Target, TfoX N-terminal domain-containing protein from Nitrososphaera sp.: MEKEQELFASIVKKMSRHKGVKAGRMMSAPGITSGGKVFAFYWKKEMIFRLGKEFDAVAFGLKEWHLLNPFKERPPMAGWFCVPYSESRHWEELARRALKALRASGPSV
Starting binder, a 72-residue minibinder: SPPSPEEILERLERLLEAMEELFDEAADEMFDAMFRQPQGPEEGDNFEERFEEFYRRMERRYRRMVREALSQ

Co-folded model of the target and the binder:
């Protein structure tokens, strides 16, 4: 298993300790869910985080990132942040932030 | 007497904020519905095609919301 996938798998294990958080899928990509909703997934050696439109990647301290953009002629998906392995020291904290953002948009408690 | 330009701008800002909230909620719901965790054996999905379809549905939803907000 590649080191990128090994780190992702370790993060999934740690995140699964949160109530209601489970390994899951974003279509064919492995991901992390809370209440059945995906908030992070692994694709092409990057992690993609559901951080929301108001997340400020520069203020957070990311030096390399981009919005998820599977298109050639359309704007990227706002609120979904792709973070390469070169920034992987941040992956675990970003996963916690994405979970927090997902829970803030749904019912509390 | 007609509303002042400031009153018009305030009403427009509130309308745009309400539309943004409704659109964000609709986008989240549609995303979760379209990209739901798989429940069984899978064939390889076309990842790019699914995101393209999502975008097209959201574009149609946005246009409908704008038309409804602007209609009298």
């Amino acid at each position: 298993m590649e080191k990128e996938q090994e780190l992702f798998a370790s993060i999934v294990k740690k995140m699964s300790r949160h109530k209601g958080v489970k390994a899951g899928r974003m279509m064919s990509a492995p991901g992390i869910t809370s209440g059945g909703k995906v908030f992070a997934f692994y694709w092409k050696k990057e992690m993609i985080f559901r951080l929301g439109k108001e997340f400020d990647a520069v203020a957070f301290g990311l030096k390399e990132w981009h919005l998820l953009n599977p298109f050639k002629e359309r704007p990227p998906m706002a609120g979904w942040f792709c973070v390469p392995y070169s920034e992987s020291r941040h992956w675990e904290e970003l996963a916690r932030r994405a979970l927090k953002a997902l829970r803030a948009s749904g019912p509390s408690v | 007497s007609p509303p002042s330009p400031e009153e018009i701008l305030e009403r427009l800002e509130r309308l745009l904020e309400a539309m943004e909230e409704l659109f964000d909620e609709a986008a989240d719901e549609m995303f979760d519905a379209m990209f739901r965790q798989p429940q069984g054996p899978e064939e390889g999905d076309n990842f790019e095609e699914r995101f393209e379809e999502f975008y097209r549905r959201m574009e149609r939803r946005y246009r409908r919301m704008v038309r409804e907000a602007l209609s009298q």

Everything here about structure or outcome is a model's prediction; nothing has been measured in the lab.

The target offers a greasy surface: M26, M27, V38, F41, W43, L68, P70, F71, M77 and W80. Basic residues surround it: R25, K37, K44, R50, K53 and R74. The binder covers this site with two helices and the loop between them. In the starting design, F31 and F35 on helix 1 and F47 and F51 on helix 2 meet the greasy surface, while D24, D28, D32, E52 and E59 pair with basic residues. Each mutant below is made from the working design, the best so far, and compared with it.

## Mutant 1: F35V

What happens when a large aromatic side chain near the end of helix 1 becomes a small branched one? The binder's F35 lies against the target's M26 and M27.

The calculation calls it level, so the working design stays as it was. V35 touches V38 instead of the two methionines. Elsewhere, M34 gains M27 and G40's backbone hydrogen-bonds to R25, while F54 loses M77. These exchanges may roughly cancel.

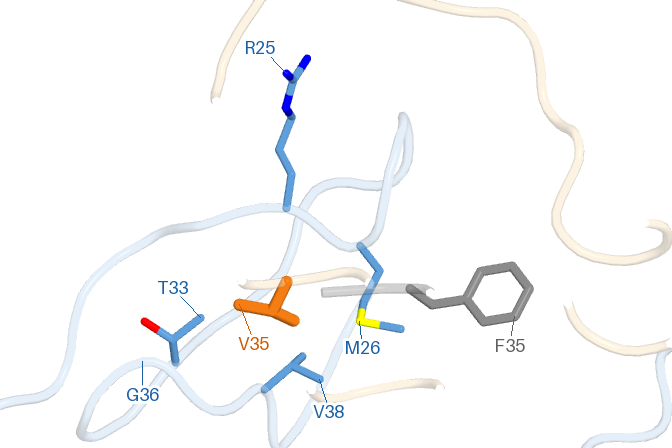
F35V, with the old side chain in gray, the new one in orange and target residues, including M26 and V38, in blue. Here and below, any dashes link polar atoms that lie close in one sampled model; a bond that most other predictions lack is treated as absent in the text.

## Mutant 2: E48K and Y55M

Can helix 2 take a positive charge at 48 and a flexible, greasy chain at 55? E48 sits loosely near K44 and P70; Y55 rests on F71 and R74.

This mutant is disfavored by the calculation, and the working design is kept. The model gives no reliable docked pose, so the new contacts can't be read. One likely problem is that K48 brings a positive charge toward the target's K44. The pair doesn't show how much Y55M matters.

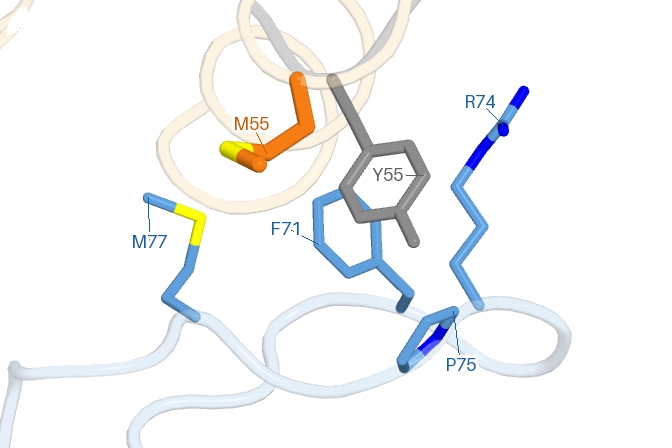
Y55M laid onto the earlier design's pose, near F71, R74, P75 and M77.

## Mutant 3: A27F

Does helix 1 have room for a phenylalanine at position 27? The alanine there has no steady contact with the target.

By the model, this mutant is less likely to bind, and the edit is dropped. Again the docked pose is unreliable. Phenylalanine is far bulkier than alanine, so crowding is a reasonable guess, though no contact confirms it.

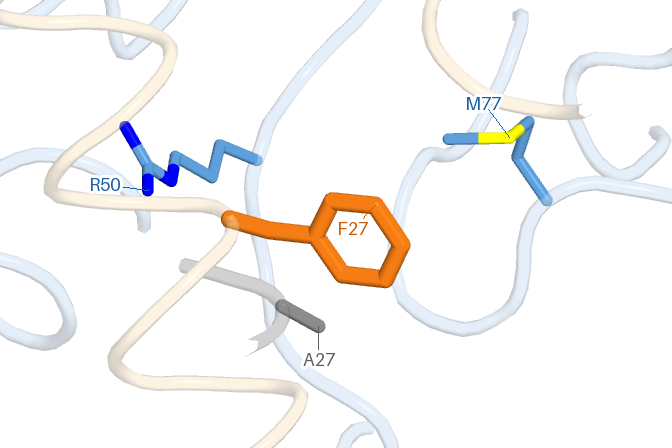
A27F laid onto the earlier design's pose, with R50 and M77 of the target.

## Mutant 4: F31I and R50F

What if one aromatic leaves helix 1 and another arrives on helix 2? F31 touches M26, M77 and W80; the binder's R50 lies against M27.

The predicted effect is neutral, and the working design doesn't change. I31 keeps M77 and W80 and trades M26 for V38, but F50 finds no steady partner. D32 loses its salt bridge with K37 and gains a hydrogen bond to V38's backbone. Isoleucine probably holds its place because it is still greasy.

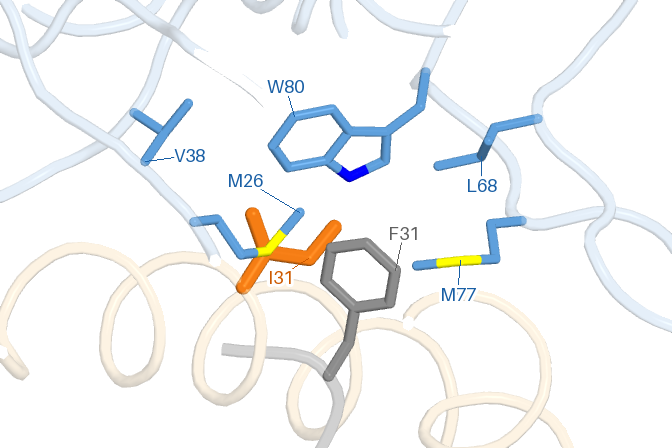
F31I, with the old binder laid onto the new pose, near M26, V38, L68, M77 and W80.

## Mutant 5: D28R, P38W and Y55W

Can three larger side chains widen the contact? On helix 1, D28 forms a salt bridge with the target's R50. In the loop, P38 touches R25 and M27. On helix 2, Y55 covers F71 and R74.

Predicted affinity falls, and none of the three is carried forward. There is no dependable pose to read. R28 would replace an attraction to the target's R50 with a repulsion, a likely contributor, but the tryptophans can't be judged separately.

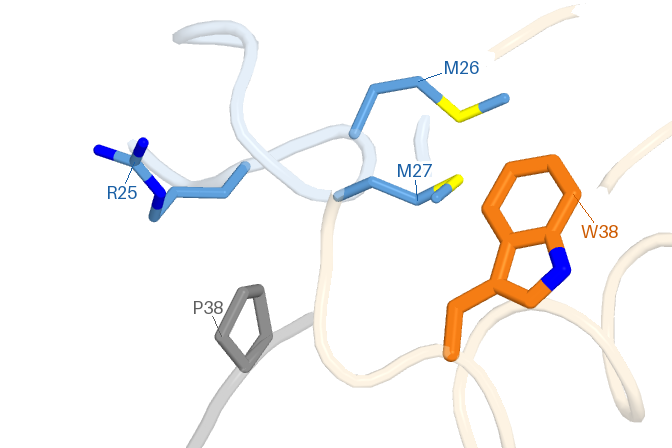
P38W laid onto the earlier design's pose, beside R25, M26 and M27.

## Mutant 6: F35L and F47L

Is leucine a fair stand-in for phenylalanine on both helices? F35 touches M26 and M27; F47, at the start of helix 2, touches those two plus F41 and W43.

The answer is a predicted loss, and the working design stands. The docked pose is lost too. Leucine is greasy but has no ring, which may matter most at 47, beside the aromatic F41 and W43. The two edits came together, so that remains a guess.

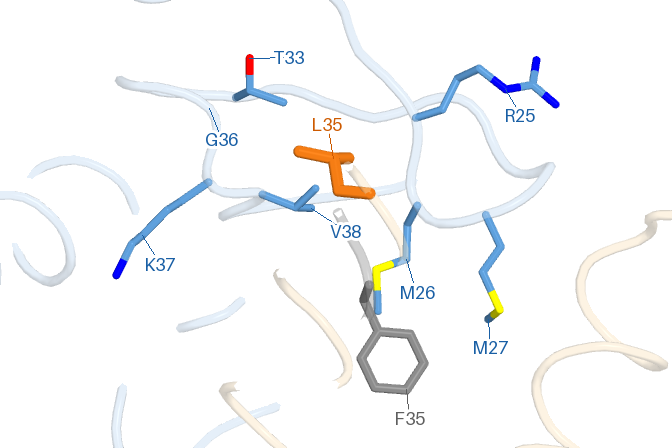
F35L, with target residues including R25, M26, M27 and V38.

## Mutant 7: D24E, F31L and Y55D

What does a mixed set do: a longer acid at 24, a leucine at 31, an acid at 55? D24 pairs with K53, F31 touches M26, M77 and W80, and Y55 covers F71 and R74.

This mutant is favored by the calculation and becomes the working design. E24 keeps the K53 salt bridge, and L31 keeps M77 and W80. D55 still touches F71 and R74 and adds a salt bridge with R74. That new charge pairing may help, but the trio's gain can't be divided.

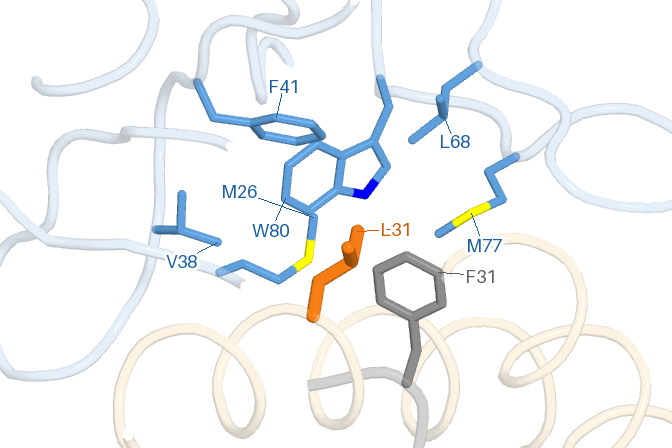
F31L, with the old binder laid onto the new pose, near M26, V38, F41, L68, M77 and W80.

## Mutant 8: E20Q and F35V

How does F35V behave in the new background, with a charge removed at 20? E20 has no steady contact. F35 now reaches G24, R25, M26, G31, V38 and F41.

By the model, this pair is less likely to bind, so the working design is kept. Q20 only grazes P75, and V35 holds just V38. F23 loses R74 and D28 loses W80, yet A27 gains M77 and L31 gains M26. The contacts don't settle which edit hurts.

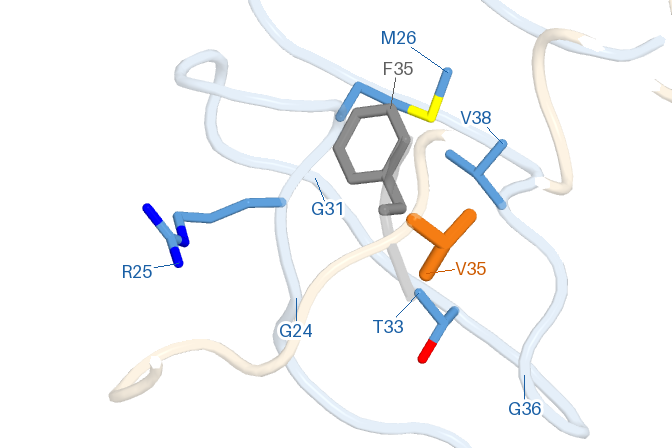
F35V, with G24, R25, M26, G31, T33, G36 and V38 of the target.

## Mutant 9: F23V and D45G

Can helix 1 give up an aromatic while the loop gives up an acid? F23 touches F71 and R74; D45 lies against W43.

Predicted affinity falls sharply, and both edits are dropped. No trustworthy pose remains. Valine covers less of F71 than phenylalanine can, and glycine has no side chain to offer W43, so lost contact is plausible at either site.

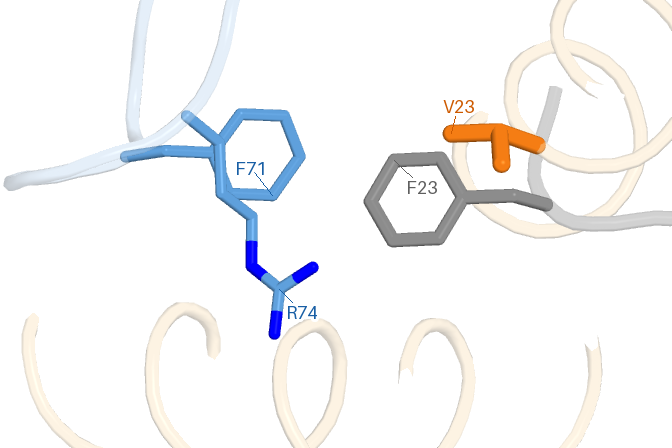
F23V, beside F71 and R74.

## Mutant 10: F35V

What does the valine do here without E20Q? F35 has the same broad set of contacts as before, from G24 to F41.

Now the predicted effect is positive, and V35 joins the working design. The pose shifts. V35 touches V38, L31 gains M26, and M34 moves from M26 to M27 with a backbone-to-backbone hydrogen bond. D28 loses W80. A small greasy side chain seems enough beside V38. Since adding E20Q to this same edit gave a loss, E20Q appears costly in this background.

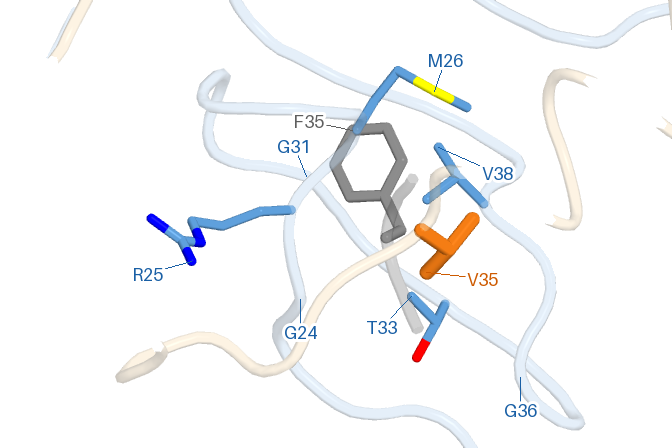
F35V as a single edit, with target residues including R25, M26, T33 and V38.

## Mutant 11: M19D and D45G

Do two positions with little contact tolerate change? M19, on helix 1, has no steady partner, and D45, in the loop, only skims S28.

The model predicts a large loss, and the working design remains. The pose is again unreliable. Glycine is the most flexible residue, so D45G may loosen the loop. It has now appeared in two heavy losses, each time with a different companion, which is suggestive but not proof.

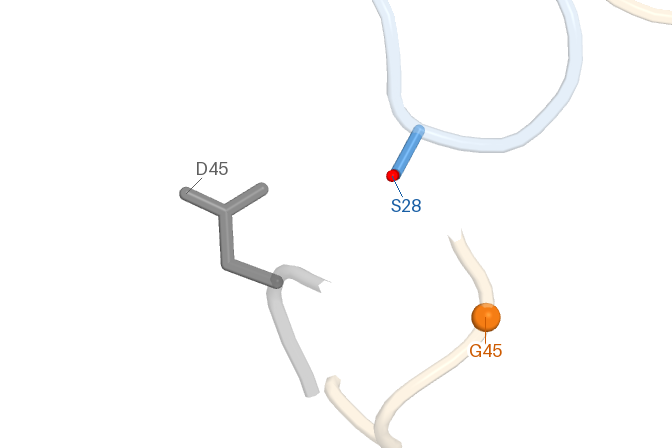
D45G laid onto the earlier design's pose, near S28.

## Mutant 12: P41F

Would an aromatic in the loop find something to hold? P41 makes only slight contact with R25.

It is strongly disfavored by the calculation, and P41 stays. F41 does reach the target's M27, and D32 gains a salt bridge with K37. But R36 and Q37 lose their backbone hydrogen bonds to R25. The bulkier ring may disturb that grip, which would cost more than the new contact brings.

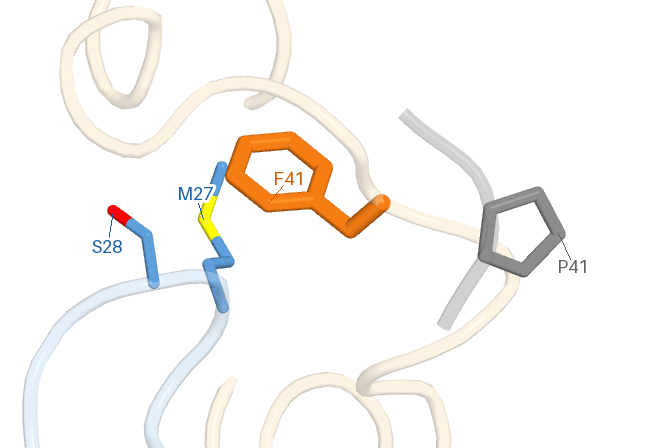
P41F, with the old binder laid onto the new pose, near M27 and S28.

## Mutant 13: F23V, M34Q and N46S

What do three smaller or more polar side chains do together? F23 touches F71 and R74, M34 holds M27, and N46, at the start of helix 2, brushes S28.

A large predicted loss follows, and nothing is carried forward. Yet V23 and Q34 keep their partners, and only S46 loses its slight contact. F47 loses A29, F51 loses L68 and F54 loses P70. These changes look too modest to explain so large a drop.

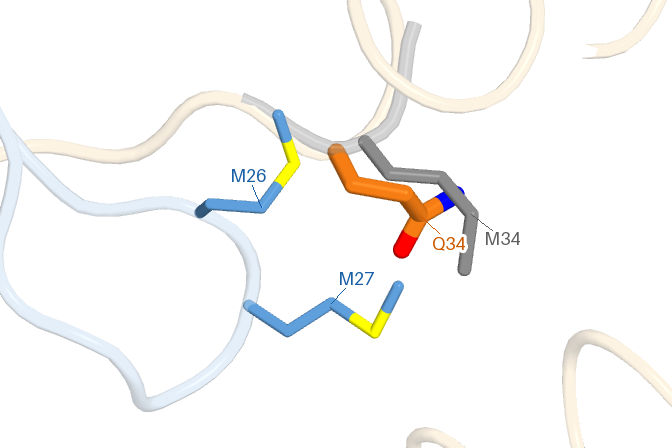
M34Q, beside M26 and M27.

## Mutant 14: D28P, M34Q and F51L

Can helix 1 take a proline at 28, with M34Q and F51L alongside? D28 hydrogen-bonds to W80, M34 holds M27, and F51 on helix 2 touches M27, L68 and P70.

By the model, this mutant is far less likely to bind, so the working design stands. No dependable pose survives. Proline commonly breaks helices, making D28P a strong suspect, though the other two edits aren't cleared.

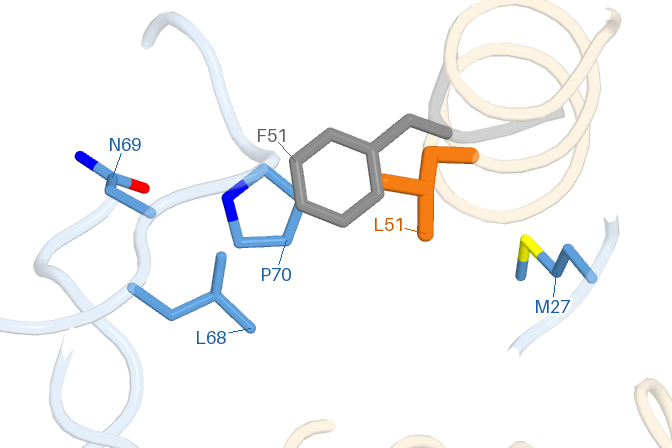
F51L, near M27, L68, N69 and P70.

## Mutant 15: F23V and A27F

What if the aromatic ring moves one helical turn, from 23 to 27? F23 touches F71 and R74, while A27 only brushes M77.

This pair is favored by the calculation and enters the working design. V23 touches F71 and M77, and F27 covers L68, P70, M77 and W80. E24 gives up K53 for M77 and A78's backbone. F27's broad greasy contact probably helps. A27F alone failed in the starting design, so its surroundings seem to matter.

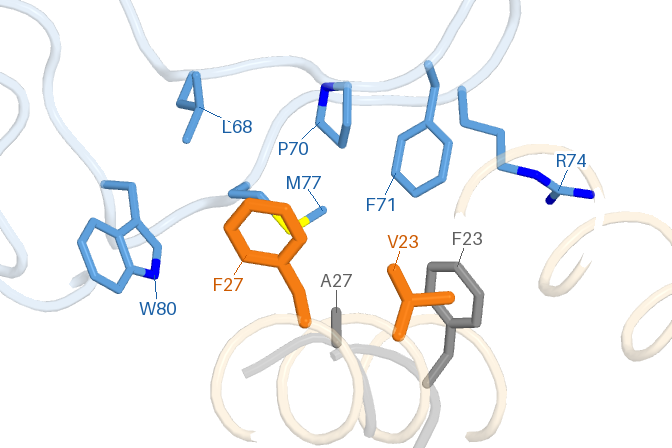
A27F and F23V, with L68, P70, F71, R74, M77 and W80.

## Mutant 16: E20Q and F51L

Do two edits from earlier losing groups fare differently here? E20 has no steady contact; F51 touches L68 and P70.

The result is a predicted gain, and both are carried forward. Q20 now rests on P75, and L51 touches W43 and P70. E24 recovers its salt bridge with K53, though V23 loses M77. Leucine may suffice at 51 because F27 already covers L68. The pair doesn't show which edit helps.

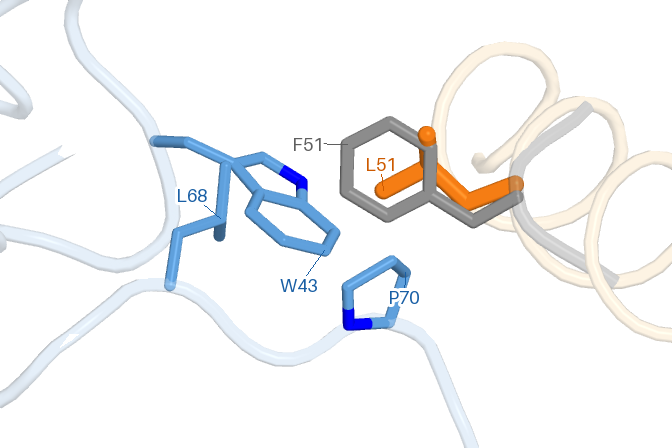
F51L, beside W43, L68 and P70.

## Mutant 17: V35I and F47Y

Can both greasy contacts be fine-tuned, with one more carbon at 35 and a hydroxyl at 47? V35 touches M26, T33, K37 and V38. F47 touches M26, A29, F41 and W43, and its backbone hydrogen-bonds to S28.

Predicted affinity drops heavily, and the working design is unchanged. I35 trades K37 and V38 for G24 and R25. Y47 keeps F41 and W43 but loses M26, A29 and the S28 bond. Tyrosine's polar hydroxyl may suit this greasy pocket poorly, though V35I could share the blame.

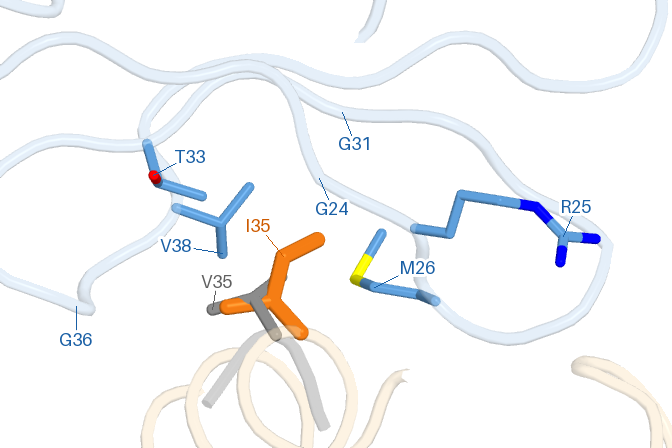
V35I, with G24, R25, M26, G31, T33, G36 and V38.

The best design is therefore the one from mutant 16, with a large predicted gain over the start: SPPSPEEILERLERLLEAMQELVEEAFDEMLDAMVRQPQGPEEGDNFEERLEEFDRRMERRYRRMVREALSQ

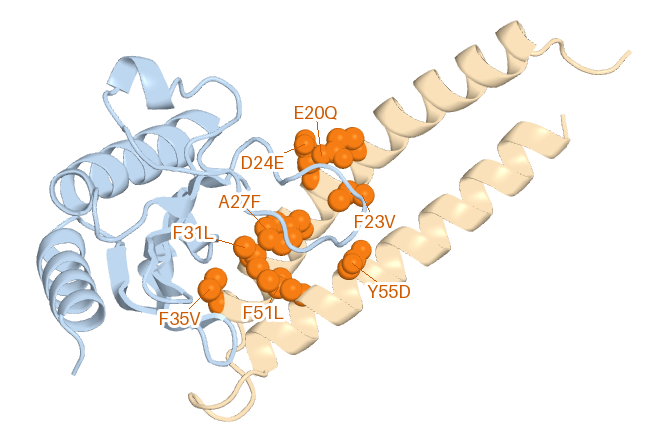
The whole final complex, target pale blue and binder pale orange, with side chains that differ from the start as orange spheres.

## What this target wants from a binder

The predictions favor a greasy core framed by acids. On helix 1, F27 covers L68, P70, M77 and W80, L31 meets M26, V38 and W80, and V35 fits near V38. On helix 2, F47 meets F41 and W43, and L51 meets W43 and P70. Phenylalanine looks best kept at 47, though leucine and tyrosine were each tried only alongside a change at 35.

Around that core, acids suit the basic rim: E24 for K53, D28 and D32 for R50, E48 for K44. D55 came in with a gain and sits near F71 and K72. Lysine at 48 and arginine at 28 appeared only in losing groups.

Avoid phenylalanine at 41, which failed alone. Be wary of glycine at 45, glutamine at 34 and proline at 28, all seen only in heavily losing combinations. Above all, retest in context: A27F, F35V, E20Q, F23V and F51L each fared differently as their companions or background changed.